Nanobody mutants against an Actinomycetota glutathione S-transferase

The target was a glutathione S-transferase from Actinomycetota: MMQPIFHIATVADWEAAQRSGAYTTSTRGRTLAEEGFIHASRTEQVAPVFERYYRDAGEPLVLLVVDPDRLSAEVRVEPVGADTYPHVYGPIDPAAVVEVHPLDADGRWGQSRDQR

The starting binder was this nanobody, numbered sequentially along its chain: QVQLQESGGGSVQAGGSLKLSCAASGRISSIWLMGWFRQAPGQDREFVATIIDDGSTYYADSVKGRFTISRDNAKNTGYLQMNSLKPEDTAVYYCAAYVSRSRAGGVLRLYWGQGTQVTVSS

Predicted starting complex, target first:
Amino acid sequence: MMQPIFHIATVADWEAAQRSGAYTTSTRGRTLAEEGFIHASRTEQVAPVFERYYRDAGEPLVLLVVDPDRLSAEVRVEPVGADTYPHVYGPIDPAAVVEVHPLDADGRWGQSRDQR
Amino acid sequence: QVQLQESGGGSVQAGGSLKLSCAASGRISSIWLMGWFRQAPGQDREFVATIIDDGSTYYADSVKGRFTISRDNAKNTGYLQMNSLKPEDTAVYYCAAYVSRSRAGGVLRLYWGQGTQVTVSS
């Protein structure tokens, strides 16, 4: 039973993947074919990834919560700088995405952004 | 549960204007994003415009400056004003909405309308 992994996606890319059956964007503007894998994150890594790559995306973003047990692709936890990140070596099947959350302009999501 | 109903489609000559509406009804806690996508015959559905709950708007390059998206949160209704229409804007236009299910927010569900035809003749 693996912990969920997280991926920041544009609404446009996520819509396209739901139609095609395959999500293939790695990091903003970079493809699975170009990178060889799709970058993903642990929960605590979402905010710094947003800050580094997505703050100025100019389009609405969602956070995809991915169940790695539902992926057909291999997930490898690999070093990047002083940290490790999960990398998905193949397309993400939309059926492996178990939750979709809005990501606000400061990269926040879930109950921490909504105090009602 | 949630239904989206588009209206305002039709035929217009190039250079003309149309305004599309999308009314959301049903069990709605909040709507994060309302948007429009379009599909021309033989093409994939493409992004047109979105507006999120803080009023921020986003447009495809092909419509920027000609189309304006807006929403009325009290009516759960989104609008797309389409000016300076071109024959390449001819498509079925679909309204989309990401709706939050809970008072705490967070998890989104995507709903689509049935589509409304826009035809722009030269």

Every structure and binding outcome described here was predicted by computation, and none was measured.

The first mutant, with tryptophan in place of Ser30 and phenylalanine in place of Trp32 in the binder's CDR1, scored below the starting design, which remained the reference. Ser30 had made no lasting contact, while Trp32 had covered a nonpolar patch formed by target Val11, Pro60, Val62 and Pro102. The mutant could not be placed reliably. A smaller ring may have covered the patch less well, although either swap could have been responsible.

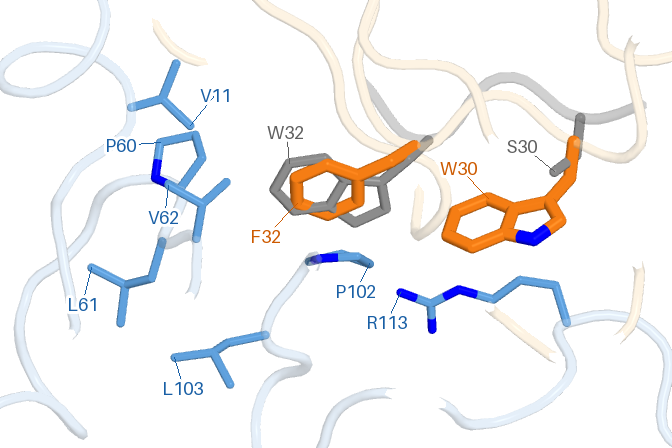
Phenylalanine in place of Trp32 and tryptophan in place of Ser30, with old side chains gray, new ones orange, and target residues including Val11, Pro60, Val62 and Pro102 blue. In every panel, a dashed line is a polar contact in that particular model; the text counts only contacts that most of the models share.

Methionine in place of Tyr58, in CDR2, was disfavored by the calculation. The tyrosine had lain against the target loop of Gly58, Glu59 and Pro60, and without it the binding mode was uncertain. A flexible chain probably matched this loop less well than a flat ring.

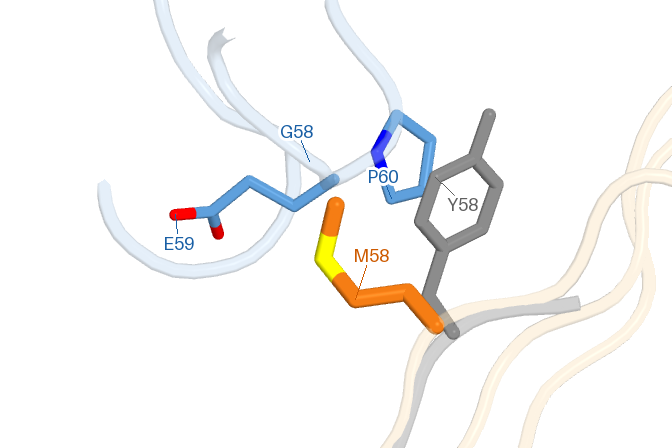
Methionine in place of Tyr58, overlaid on the reference pose beside target Gly58, Glu59 and Pro60.

With isoleucine in place of the same Tyr58, the modelled interface deteriorated. No dependable arrangement emerged to show what replaced the ring's contacts with the target loop. Since isoleucine and methionine are both nonpolar, hydrophobicity alone seemed insufficient here.

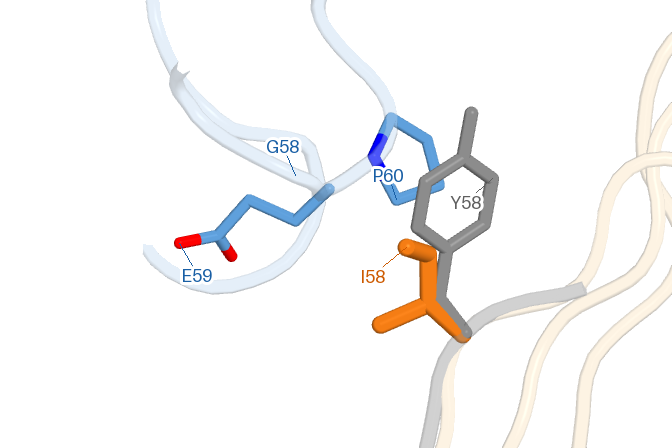
Isoleucine in place of Tyr58, with target Gly58, Glu59 and Pro60.

Phenylalanine in place of Gly106, in CDR3, was predicted to destabilize the complex. The glycine had only grazed target Val100, His101 and Pro102, and the mutant's position was unresolved. A bulky ring may have lacked room there or changed the path of the binder's loop.

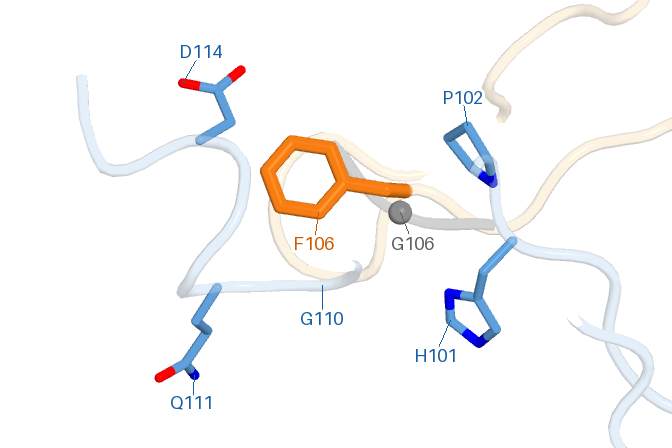
Phenylalanine in place of Gly106, near target His101, Pro102, Gly110 and Gln111.

Serine in place of Asp54, in CDR2, scored above the starting design, and this mutant became the reference. Neither residue kept up any contact with the target. Elsewhere, binder Tyr58 lost its contact with target Gly58, and binder Gly105 lost a backbone hydrogen bond to target Asp114, so the contacts did not explain the gain. Removing a negative charge might have suited a site bearing acidic residues such as target Glu59.

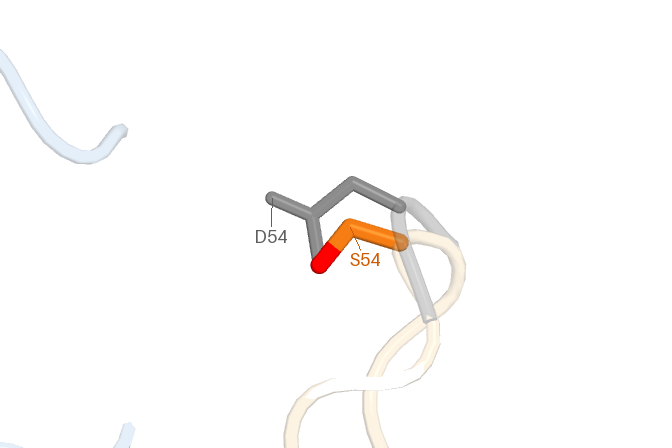
Serine in place of Asp54, with no target residue near enough to draw.

Methionine in place of Leu33 in CDR1, together with tyrosine in place of Leu108 in CDR3, scored far below the reference. Leu33 had rested on target Val11 and Pro60. Leu108 had fitted against target Val100, His101 and Pro102, its backbone hydrogen-bonded to that of Val100. The mutant had no trustworthy placement, which suggested that at least one of these leucines provided a fit its replacement could not reproduce.

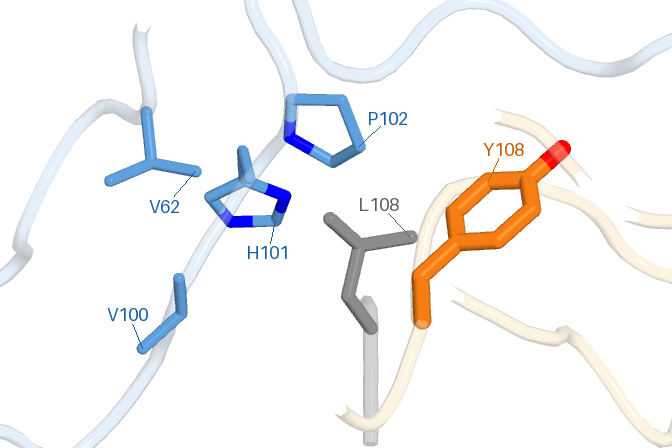
Tyrosine in place of Leu108, with target Val62, Val100, His101 and Pro102.

A CDR3 mutant with phenylalanine in place of Tyr98 and serine in place of Gly106 was disfavored by the calculation. Tyr98 had formed a hydrogen bond to Trp14 in a target helix, whereas Phe98, lacking the hydroxyl, simply leaned on target Val11 and Trp14. Ser106 settled against target Gly110, where the glycine had made only light contacts nearby. The lost hydrogen bond was a plausible cause, but the swaps were not tested separately.

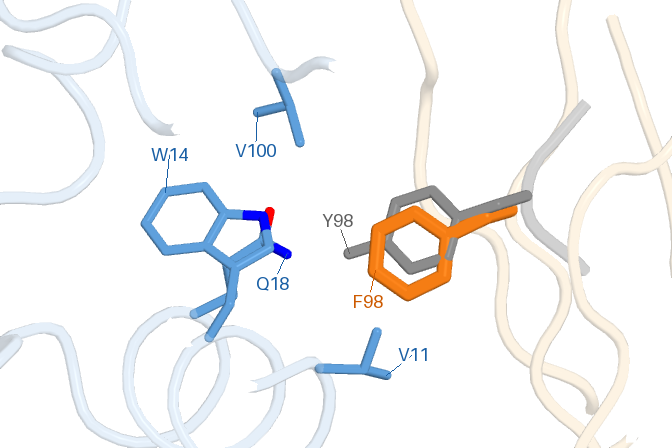
Phenylalanine in place of Tyr98, beside target Val11, Trp14, Gln18 and Val100.

With isoleucine in place of Trp32 in CDR1 and isoleucine in place of Thr50 in CDR2, the modelled interface deteriorated sharply. Thr50 had merely brushed target Pro60, while Trp32 had spanned the whole nonpolar patch around it. The new contacts could not be established. Loss of the broad indole ring seemed the likelier cause, though Trp32 was never changed alone.

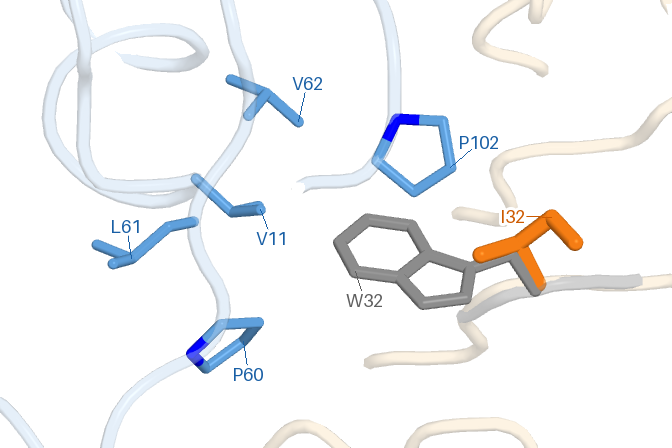
Isoleucine in place of Trp32, overlaid on the reference pose with target Val11, Pro60, Val62 and Pro102.

Aspartate in place of Ser54 in CDR2 and glutamate in place of Gly106 in CDR3 were predicted to destabilize the complex greatly. Ser54 had stood clear of the target, and Gly106 had skimmed target Val100 to Pro102 and Gln111. No convincing complex was obtained. The added negative charges may have been unwelcome near the target's acidic residues, and glutamate may also have been too long for position 106.

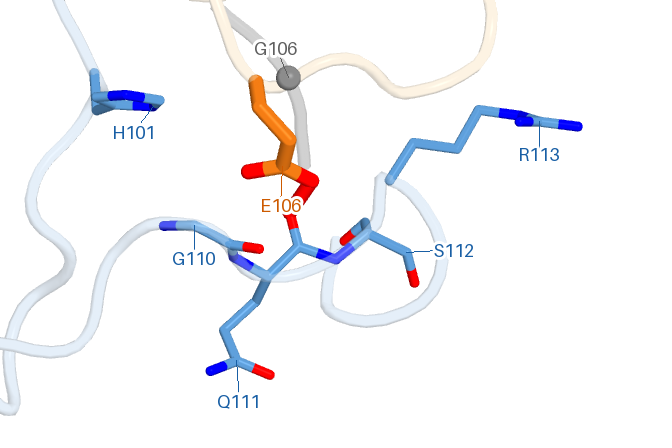
Glutamate in place of Gly106, near target His101 and Gly110 to Arg113.

The mutant carrying tyrosine in place of Leu33 in CDR1 and proline in place of Thr57 in CDR2 scored far below the reference. Leu33 had sat against target Val11 and Pro60, and Thr57 had just reached target Gly58. With the new geometry uncertain, crowding by the tyrosine and distortion of the backbone by the proline were both possible explanations.

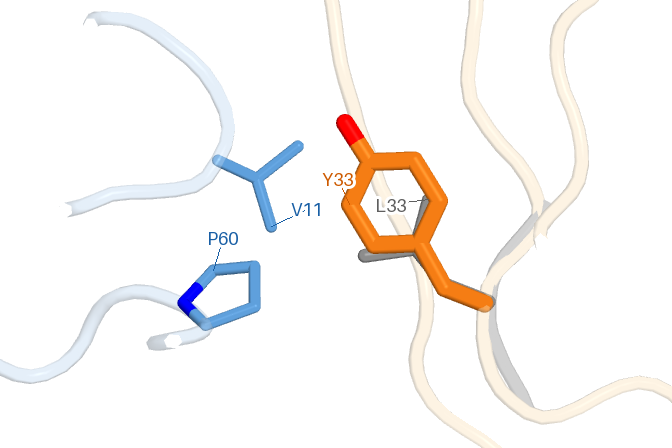
Tyrosine in place of Leu33, superimposed on the reference pose with target Val11 and Pro60.

Arginine in place of Tyr58, in CDR2, was strongly disfavored by the calculation. The ring had lain over target Glu59 and Pro60, and the arginine mutant found no well-defined position. Although arginine could in principle pair with the glutamate, this result and those for methionine and isoleucine suggested that the loop was better served by a flat ring against its proline.

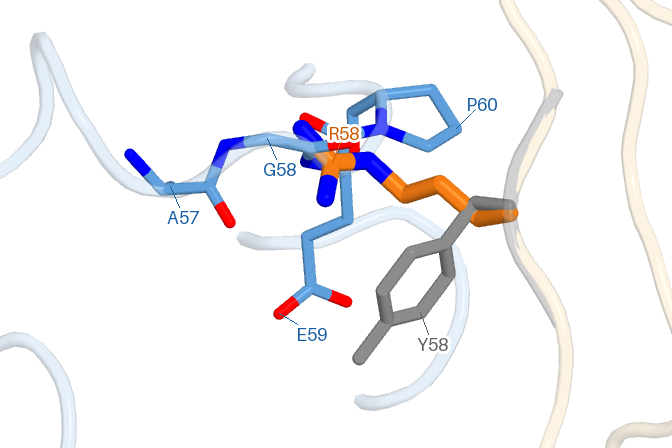
Arginine in place of Tyr58, superimposed on the reference pose beside target Ala57 to Pro60.

With serine in place of both Gly105 and Gly106 in CDR3, the modelled interface improved greatly, and the mutant became the reference. Both glycines had touched the target only lightly. Ser105 held no steady contact, but Ser106 hydrogen-bonded to target His101 and to the backbone of Gly110, against which it also rested. Binder Arg103 gained a hydrogen bond between its backbone and that of target Arg113, while binder Ile52 lost contact with target Pro60.

A small hydroxyl side chain appeared to suit this polar spot, and replacing glycines may have steadied the loop. Ser106 could not take sole credit, since it had also been present in the disfavored Phe98 mutant.

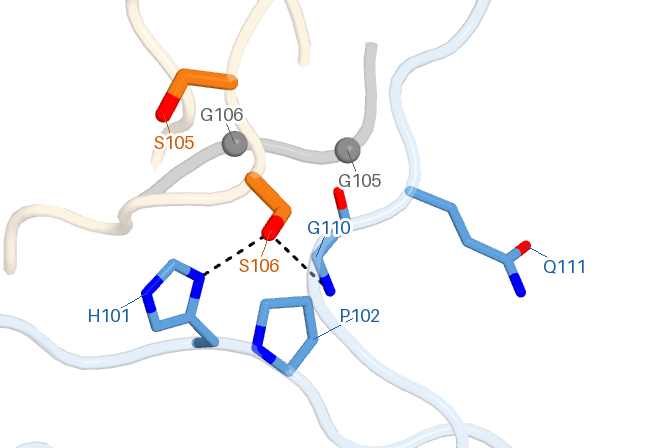
Serine in place of Gly105 and Gly106, with target His101, Pro102, Gly110 and Gln111.

Lysine in place of Leu108 and asparagine in place of Leu110, both in CDR3, were predicted to destabilize the complex severely. Leu108 had joined the edge of the target strand at Val100 and lain along it as far as Pro102, whereas Leu110 had only grazed target Gln18. The mutant could not be positioned with confidence. Bringing a charge onto the largely nonpolar surface under Leu108 was probably the more costly change.

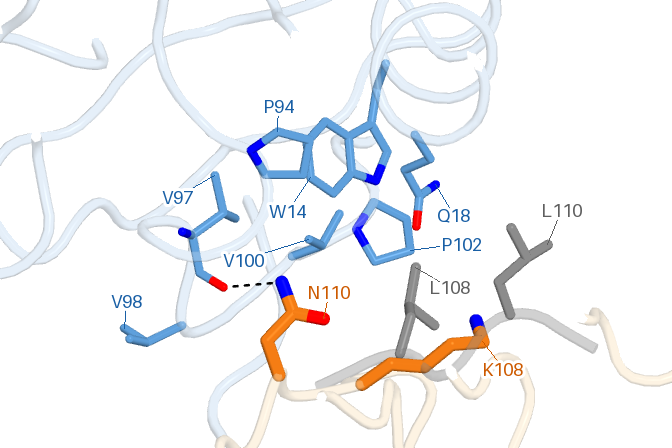
Lysine in place of Leu108 and asparagine in place of Leu110, near target Trp14, Gln18, Val100 and Pro102.

Arginine in place of Tyr98 with threonine in place of Ser106, both in CDR3, scored far below the reference. In this reference Tyr98 had sat loosely by target Val11, Trp14, Gln18 and Val100, while Ser106 had bonded to target His101 and Gly110. No reliable picture of the new contacts emerged. Arginine may have been ill suited to its mostly nonpolar surroundings, or threonine's extra methyl group may have disturbed the hydrogen bonds.

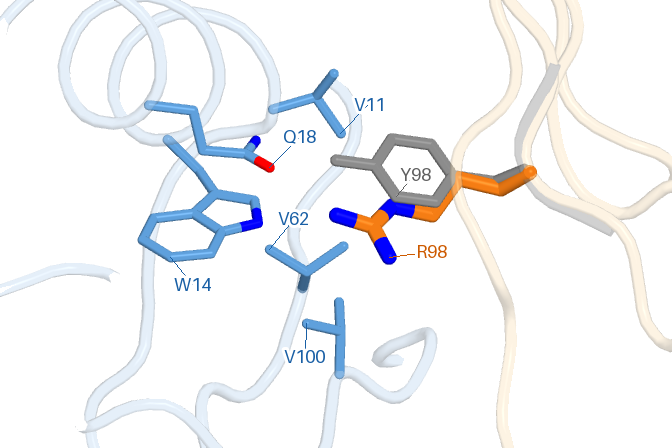
Arginine in place of Tyr98, overlaid on the reference pose with target Val11, Trp14, Gln18 and Val100.

Aspartate in place of Ser54 and glycine in place of Ser106, both returns to the binder's starting residues, were heavily disfavored by the calculation. The swaps restored a negative charge to a CDR2 position that had made no stable contact and removed the CDR3 hydroxyl facing target His101 and Gly110. The binding mode became uncertain, consistent with at least one of these serines being important.

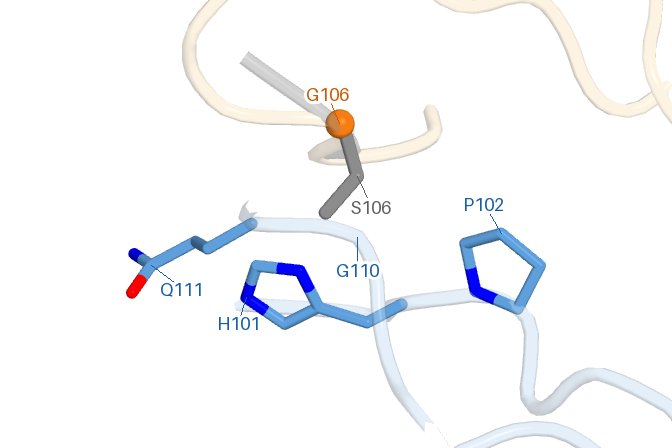
Glycine in place of Ser106, beside target His101, Pro102, Gly110 and Gln111.

Tyrosine in place of Ser100 and threonine in place of Ala104, in CDR3, were predicted to stabilize the complex, and both were carried into a new reference. Ser100 had made no persistent contact, but Tyr100 reached target Pro102 and Arg113. Ala104 had brushed target Ser112, whereas Thr104 rested on Asp114. Target Arg113 also gained hydrogen bonds from binder Ser30 and the backbones of binder Ser102 and Arg103, although its earlier backbone pairing with Arg103 was lost. Together, the larger side chains seemed to hold this target loop more extensively.

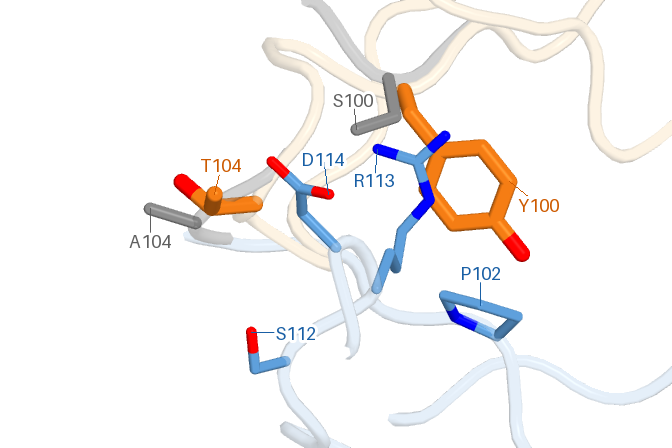
Threonine in place of Ala104 and tyrosine in place of Ser100, with target Pro102, Ser112, Arg113 and Asp114.

Phenylalanine in place of Ser29 in CDR1 and proline in place of Arg103 in CDR3 scored about level with the reference and were not kept. Phe29 lay against target Arg113, which the serine had scarcely reached. Where the Arg103 backbone had bonded to Arg113, that of Pro103 bonded to target Ser112 and the backbones of Arg113 and Asp114, and the proline also leaned on Asp114. Binder Asp53 gained a salt bridge to Arg113, while binder Ser102 lost its bond to it. These added contacts brought no clear predicted benefit.

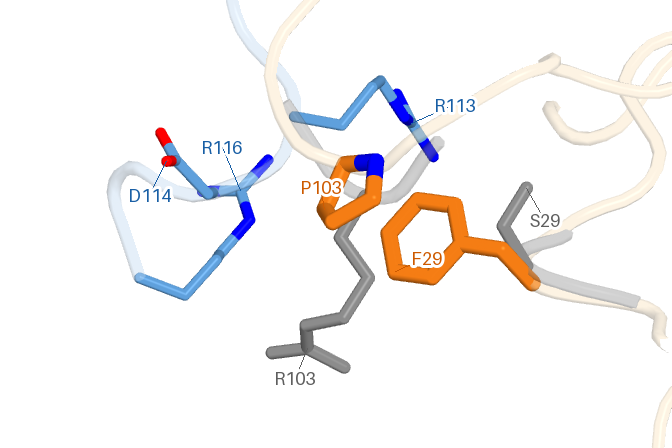
Proline in place of Arg103 and phenylalanine in place of Ser29, near target Arg113, Asp114 and Arg116.

Glycine in place of Thr57, in CDR2, was neither favored nor disfavored to any clear degree, and the reference was retained. The threonine's faint contact with target Gly58 disappeared, suggesting that this side chain had contributed little.

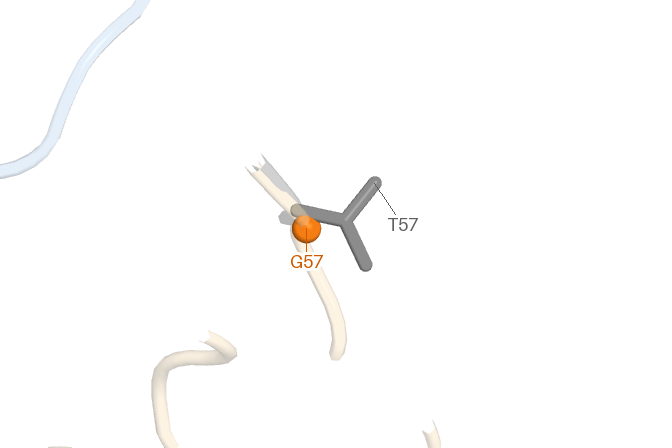
Glycine in place of Thr57, with no target residue close enough to show.

The best design overall carried Ser54, Tyr100, Thr104, Ser105 and Ser106. It scored far above the starting nanobody, and its interface was predicted with confidence.

Its sequence was: QVQLQESGGGSVQAGGSLKLSCAASGRISSIWLMGWFRQAPGQDREFVATIIDSGSTYYADSVKGRFTISRDNAKNTGYLQMNSLKPEDTAVYYCAAYVYRSRTSSVLRLYWGQGTQVTVSS

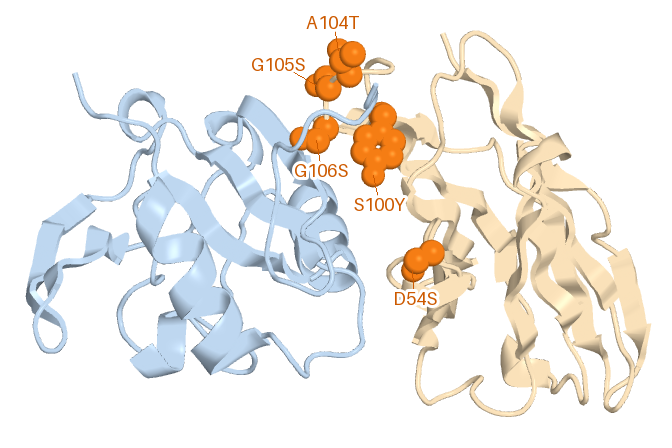
The whole final complex, with the target pale blue, the binder pale orange and the side chains that differ from the start as orange spheres.

Against this target, the predictions favored a binder that kept its aromatic and nonpolar anchors. These were a broad ring at Trp32 and a leucine at position 33 over the patch around target Val11 and Pro60, the Tyr58 ring on target Glu59 and Pro60, and Leu108 along the target strand at Val100, with binder Val107 beside it. Binder Tyr98 offered a hydrogen bond to target Trp14. Framework residues Phe37, Arg45 and Trp112 met the target helix around Glu15, but were never varied.

The predicted gains came from neutral serine at binder position 54 and from paired CDR3 swaps facing the target loop from Gly110 to Asp114. There the calculation favored small hydroxyl side chains at positions 104 to 106, with Ser106 bridging target His101 and Gly110, and a tyrosine at position 100 reaching target Pro102 and Arg113. It disfavored the nonaromatic replacements tried for Tyr58 and a bulky ring at position 106. On the less direct evidence of double swaps, it also argued against shrinking Trp32, replacing Leu33, Tyr98 or Leu108, and putting negative charge at position 106.